# Fitting a minibinder to an ArsR family regulator

A histidine sits in a loop of our target, just before the proline that opens a helix, offering both a ring to lean against and nitrogens for hydrogen bonding. The target is an ArsR family DNA-binding transcriptional regulator from Actinomycetes, and the binder is a 76-residue miniprotein that meets it with strands and loops.

Target sequence: MTATDPRLRAMAHPVRLRMLSLMWSAPLSAAELARELDISHALASQHLRKLDTAGFVELVEVRAHRGGRERRYRTVRGTPLSDEQVGTPLVAESLAHNLRERAARRTRATAGVTTDAELWVAPEVWDDVRQRLAALMADLHDAAQVPHAPGTVRVGTTLMAFLLDEPTPAQSSRA

Starting binder: DDGENVEIVGYLNPDTKIFTALVFLDSNDPDVPDYIFLFKFKLDDNGKVIKEAPPEGDEDEEKMERARRLALALIQ

Structure prediction before any mutation:
Amino acid sequence: MTATDPRLRAMAHPVRLRMLSLMWSAPLSAAELARELDISHALASQHLRKLDTAGFVELVEVRAHRGGRERRYRTVRGTPLSDEQVGTPLVAESLAHNLRERAARRTRATAGVTTDAELWVAPEVWDDVRQRLAALMADLHDAAQVPHAPGTVRVGTTLMAFLLDEPTPAQSSRA
Amino acid sequence: DDGENVEIVGYLNPDTKIFTALVFLDSNDPDVPDYIFLFKFKLDDNGKVIKEAPPEGDEDEEKMERARRLALALIQ
């Protein structure tokens, strides 16, 4: 087992995942990210540099700001990691943290989607459902507006869906 | 130290007594590597570690041991 892929190391962090989500629909600066996440400017800048070095964000604008320059970054579109890389426990634990934090902020008594399942389905059913889930999340991301845009609601989503190893008579994890 | 930032995300499952810790050793110096580790510890009723899973993440023994100690310091 070699060292963790630098891109995986950069992505498998709860705060950096939230930064990527915030920078999805609009470019943001380190100062804006610090305010949104309630962290220090220094910490936000450090995280932003880690994401930039790993290729997850790109500089899209430089503005004059209070006698200096403000750099604004946006999340890069595309597929930064393979399915195998995102299936590691590092990513799962980061998402679990974010799920717990988001659930604590859930608006009560409103419509939402809650599911928890371990199911046996035909392989073609799984393939169809997986593709539909990916398309729905892409639609949600494409519809996202700048943070706090008038007339919008703040939606928290955390999704993982995947095949499980079979607990059959032995070595199913090696197939 | 060298501008190293340590972040730890920990969770103790009250039913299983498994403490999960995701530890980040991040540096401001571009010439100094970053590290990530995931630990899982099974605790007894007194908070003492009785079992741990093989750690996940980077394979640097010195940094792993430091991260392990930092994670265990969260268990009181």

All structures here are computed, as is every verdict on whether a change helps binding; nothing was measured. Each mutant carries changes to the binder and is compared with the running best, initially the starting design.

## 1. Phe24→Gln and Asp26→Val

What happens when two residues on the third strand trade polarity?

Prediction: The mutant binds far worse, and the starting design stays.

Phe24 originally rests on the target's Ala12, His13 and Pro14, while Asp26 forms a salt bridge with the target's Arg16 and touches its Lys50. The mutant cannot be placed reliably on the target. Losing either the ring or the charge could be responsible.

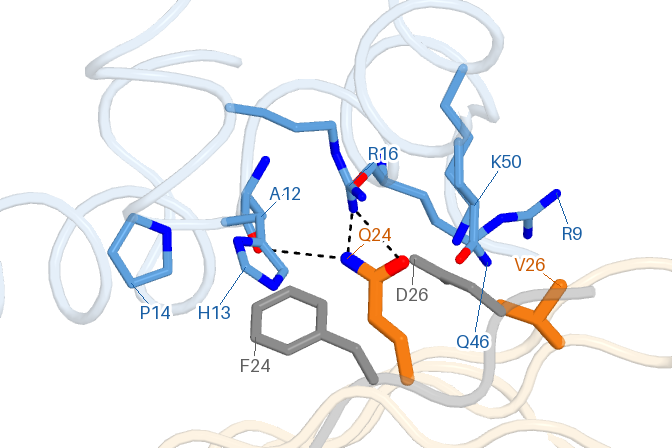
Phe24→Gln and Asp26→Val near the target's His13, Pro14 and Arg16, with old side chains gray, new ones orange and target residues blue. Here and below, any dashes link polar atoms that lie close in one sampled model; the discussion ignores those that don't recur across predictions.

## 2. Leu22→Ala and Glu56→Pro

How do a shorter side chain and a stiffer loop fare?

Prediction: The modelled interface deteriorates sharply, so neither change is kept.

Leu22, on the third strand, lies against the target's Ser94, and the loop residue Glu56 against its Pro89. No dependable arrangement emerges for the mutant. Alanine may leave a gap, or proline may distort the loop.

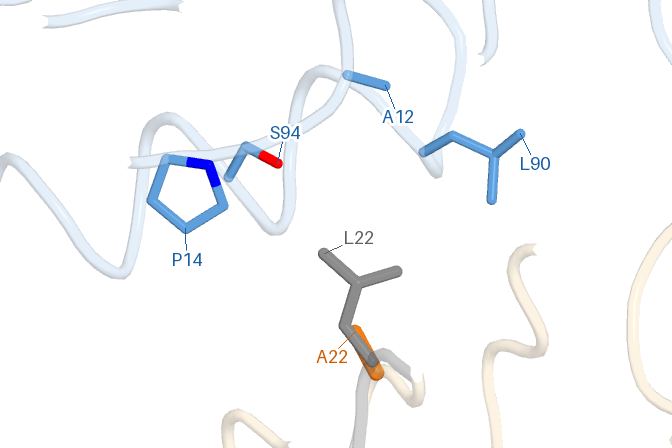
Leu22→Ala beside the target's Leu90 and Ser94.

## 3. Asp26→Gly and Tyr35→Arg

What about removing an acid and adding a base?

Prediction: The pair diminishes binding and is dropped.

Glycine cannot replace Asp26's salt bridge to the target's Arg16. Tyr35, on the fourth strand, only grazes the target's Arg9. The mutant's position is uncertain, but a more positive binder plausibly suits this basic patch poorly.

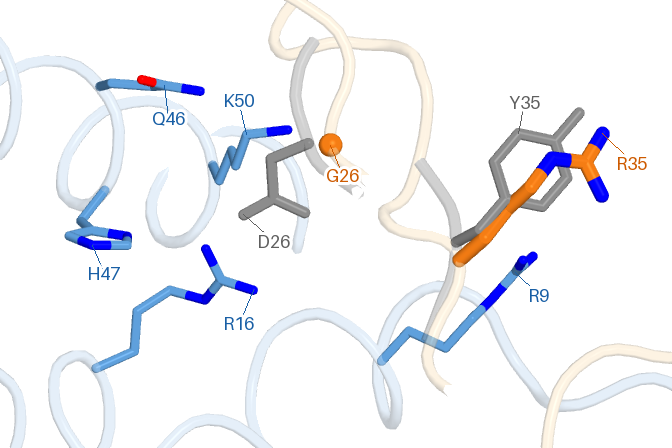
Asp26→Gly and Tyr35→Arg with the target's Arg9, Arg16 and Lys50.

## 4. Glu56→Tyr

What does an aromatic ring do in this loop?

Prediction: The mutant binds better and becomes the running best.

Where glutamate touches only the target's Pro89, tyrosine spreads across its Met1, Thr88, Pro89 and Leu90. A broad ring probably covers this largely nonpolar surface better than a carboxylate can. The gain comes despite the binder's Asp58 losing a backbone hydrogen bond to the target's Thr4.

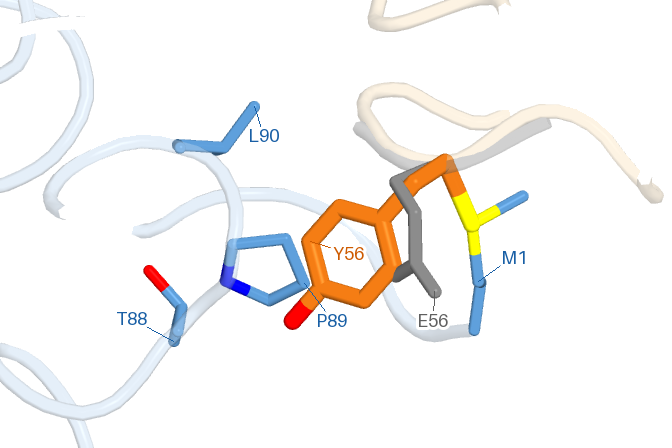
Glu56→Tyr among the target's Met1, Thr88, Pro89 and Leu90.

## 5. Val9→Pro and Asp26→Glu

How does a loop proline combine with a longer acid?

Prediction: Together they boost binding, and both join Tyr56 in the running best.

Pro9 touches the target's Pro14 and His97, just as valine does. Glu26 keeps the salt bridge to the target's Arg16 but leaves its Lys50, and the binder's Asn28 loses a hydrogen bond to the target's Gln46. These contacts do not explain the gain. Proline may steady the loop, or glutamate may reach its partner more comfortably.

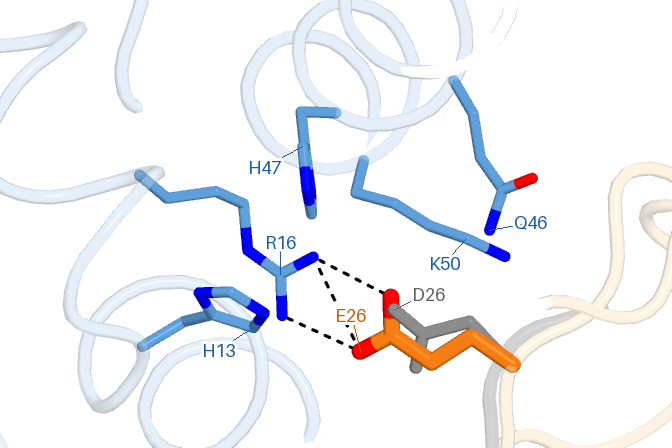
Asp26→Glu near the target's Arg16 and Lys50.

## 6. Glu7→Gln

What if this first-strand acid becomes an amide?

Prediction: The change is harmful to binding, and Glu7 stays.

Both side chains hydrogen-bond to the target's His13 and His47, but glutamine loses glutamate's contact with the target's Leu43. Elsewhere, the binder's Glu26 picks up the target's Lys50. A charged carboxylate may be the stronger partner for these histidines, so keeping the same hydrogen bonds need not preserve their value.

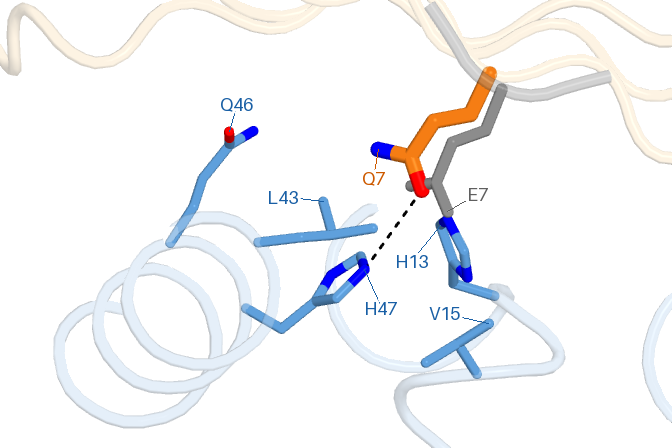
Glu7→Gln beside the target's His13, Leu43 and His47.

## 7. Glu59→Thr

How does a small hydroxyl side chain do at this loop position?

Prediction: The change is tolerated, leaving binding about the same, and is not carried forward.

Glu59 touches the target's Thr2. Threonine keeps that contact and adds a hydrogen bond to the same residue's backbone. The end of a chain is often mobile, which may be why the extra bond buys nothing clear.

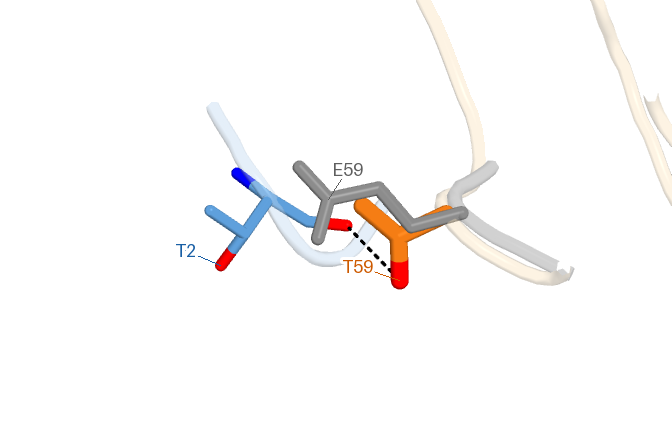
Glu59→Thr next to the target's Thr2.

## 8. Leu22→Phe and Lys40→Glu

What comes of pairing a larger hydrophobe with a charge reversal?

Prediction: The combination is severely damaging to binding and is discarded.

Phe22 extends leucine's contact with the target's Ser94 to its Leu90 and Glu93. On the fourth strand, however, Lys40's salt bridge with that Glu93 gives way to two negative charges close together. Repulsion is a likely cause, though crowding by the ring cannot be excluded.

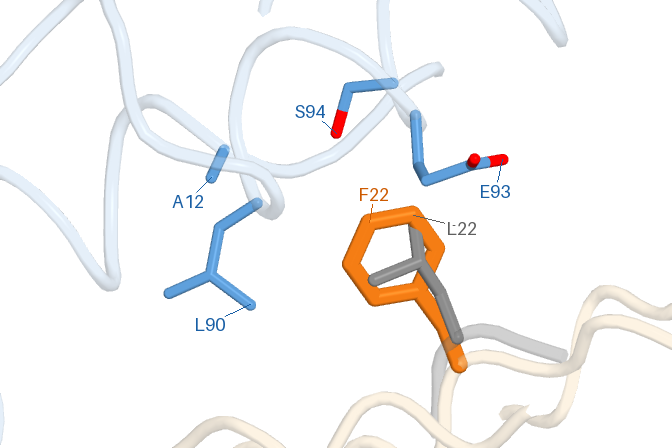
Leu22→Phe facing the target's Leu90, Glu93 and Ser94.

## 9. Tyr11→Glu and Lys40→Val

What if one position gains a charge while another loses one?

Prediction: The mutant binds much worse, leaving the running best unchanged.

Tyr11, on the second strand, leans on the target's Arg100. Glutamate keeps that contact, adding a salt bridge there and a hydrogen bond to the target's His97. But Val40 makes no lasting contact, abandoning the target's Glu93, and the binder's Leu22 slips off the target's Ser94. Both mutants lacking Lys40 fare badly, which suggests its salt bridge matters, although neither isolates it.

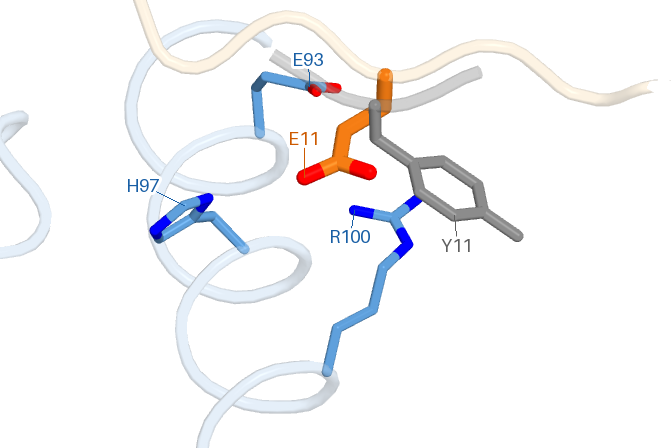
Tyr11→Glu with the target's Glu93, His97 and Arg100.

## 10. Pro9→Leu and Phe24→Met

How do flexible hydrophobic chains compare with rings?

Prediction: Binding falls steeply, and both rings stay.

Leu9 preserves proline's contacts with the target's Pro14 and His97. Met24 reaches only the target's His13, giving up its Ala12 and Pro14. The binder also loses Glu7's hydrogen bond to the target's His47 and Leu22's contact with its Ser94. Phenylalanine's flat face may seat the surrounding sheet, though losing proline could contribute too.

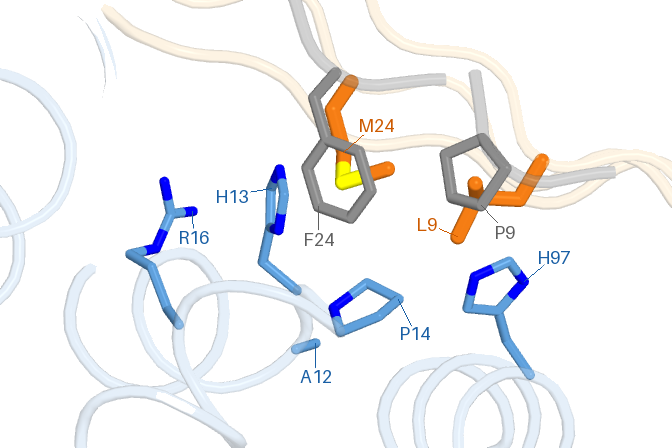
Phe24→Met and Pro9→Leu around the target's Ala12, His13, Pro14 and His97.

## 11. Gly3→Tyr and Glu7→Ile

What does extra hydrophobic bulk near the binder's N-terminus do?

Prediction: The modelled interface deteriorates, so neither change is retained.

Loop position 3 has no consistent contact as glycine or tyrosine. Ile7 forfeits glutamate's hydrogen bonds to the target's His13 and His47, and its contact with the target's Leu43. The binder's Ile8 now meets the target's Pro14 and His97, while Pro9 leaves that proline. As with glutamine, the missing carboxylate is a plausible cause.

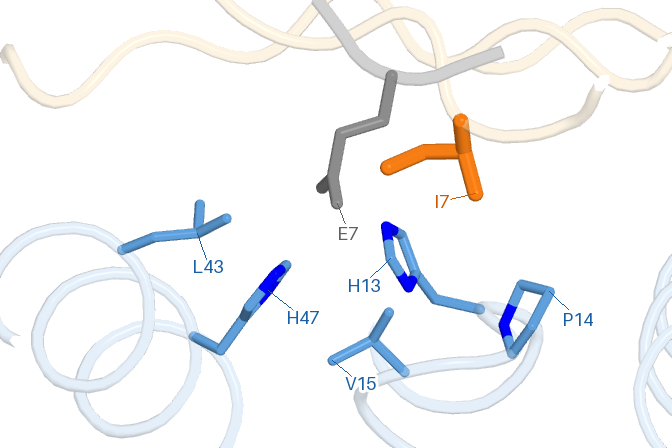
Glu7→Ile near the target's His13, Leu43 and His47.

## 12. Asn5→Thr and Gly10→Asn

What follows from placing small polar residues on the first two strands?

Prediction: The pair is advantageous for binding, and this mutant becomes the running best.

Thr5 keeps asparagine's hydrogen bond to the target's Gln46, with less packing. Asn10 just brushes the target's His97, where glycine has no regular contact. The contacts offer little explanation. Threonine favors strands and glycine is very flexible, so either change might firm up the sheet.

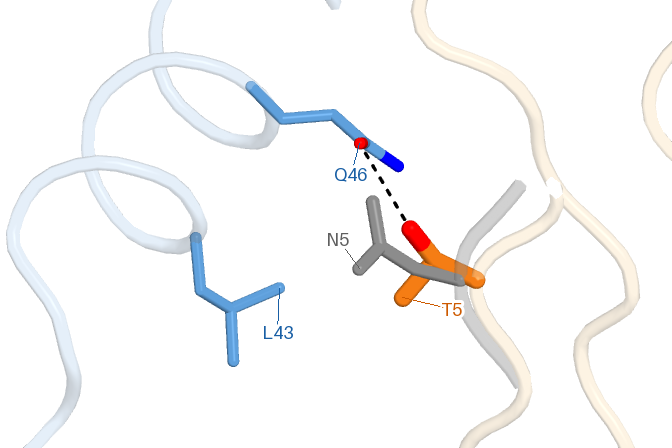
Asn5→Thr beside the target's Leu43 and Gln46.

## 13. Thr5→Asn and Glu26→Asp

What happens when two starting residues return?

Prediction: The mutant binds far worse, so Thr5 and Glu26 remain.

Asn5 still hydrogen-bonds to the target's Gln46. Asp26, however, lacks the salt bridge to the target's Arg16 and only skims its Gln46 and Lys50. The binder's Asn28 loses the target's Gln46 and Arg49, and its Ile36 loses the target's Thr4. Aspartate does reach that arginine in the starting design, so the useful length may depend on the surrounding residues. The two reversions cannot be separated here.

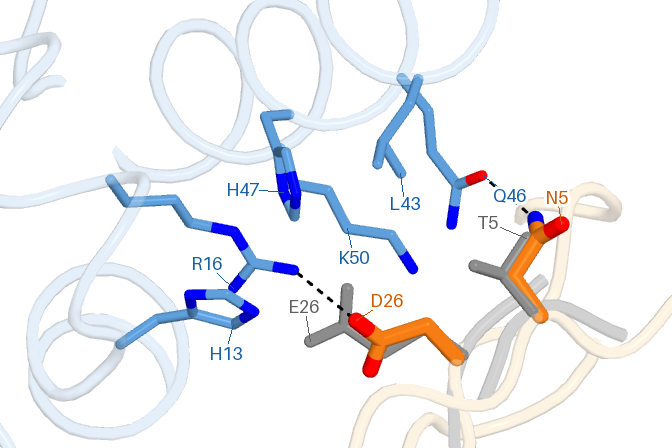
Glu26→Asp and Thr5→Asn near the target's Arg16, Gln46 and Lys50.

## 14. Leu22→Lys and Glu26→Arg

How does the third strand take two positive charges?

Prediction: They greatly diminish binding and are not adopted.

The mutant has no trustworthy placement on the target. Arginine replaces the acid paired with the target's Arg16, inviting repulsion, while lysine puts a charge where leucine meets the target's Ser94. Either could be costly.

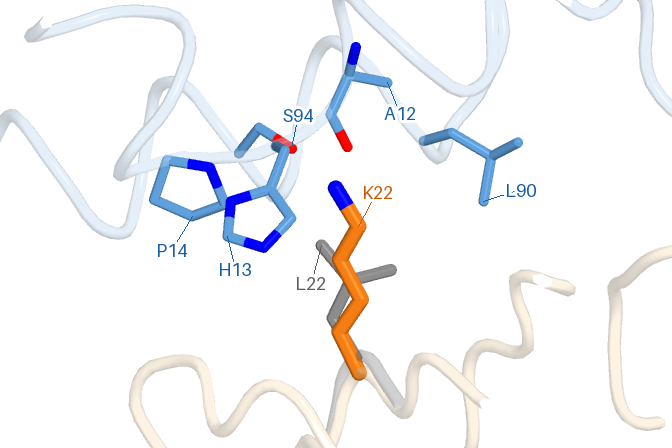
Leu22→Lys, laid onto the earlier design's pose, near the target's Leu90 and Ser94.

## 15. Pro9→Tyr and Asp58→His

What do aromatic side chains do in these two loops?

Prediction: The mutant binds worse, and the running best stands.

Tyr9 adds the target's His13 and Val15 to proline's contacts with its Pro14 and His97. Asp58 hydrogen-bonds to the target's Thr4 and forms a salt bridge with its Arg9, whereas histidine hardly reaches either. The binder's Ile36 also loses that threonine. The wider packing may not repay these losses, or proline's rigidity may be missed.

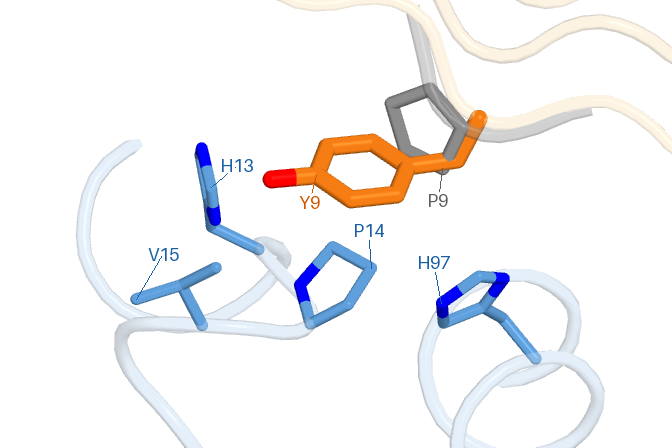
Pro9→Tyr against the target's His13, Pro14, Val15 and His97.

## What this target wants

The best design is mutant 12, carrying Asn5→Thr, Val9→Pro, Gly10→Asn, Asp26→Glu and Glu56→Tyr. It is predicted to bind far better than the start, with a confidently modelled interface.

Final binder: DDGETVEIPNYLNPDTKIFTALVFLESNDPDVPDYIFLFKFKLDDNGKVIKEAPPYGDEDEEKMERARRLALALIQ

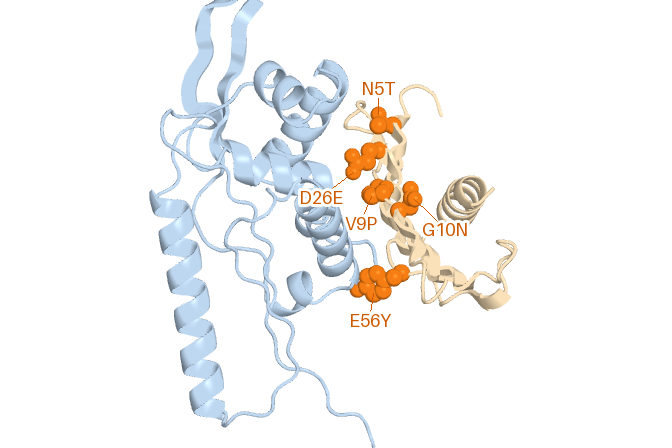
The final complex, with the target pale blue, the binder pale orange and side chains that differ from the start as orange spheres.

The predictions favor matching the target's polar groups: binder Glu7 for its His13 and His47, Glu26 for its Arg16, Asp58 for its Thr4 and Arg9, and Lys40 for its Glu93. They also favor rings on its nonpolar patches: binder Phe24 over its Ala12, His13 and Pro14, and Tyr56 over its Pro89 and Leu90. Binder Leu22, Pro9, Thr5 and Asn10 belong to the favored combination, while position 59 accepts glutamate or threonine.

Only positions 7, 56 and 59 are tested alone, so the other preferences are inferred from pairs. With that caution, the predictions argue against removing the acids at 7, 26 and 58, placing an acid opposite the target's Glu93, or trading an established salt bridge for extra packing elsewhere.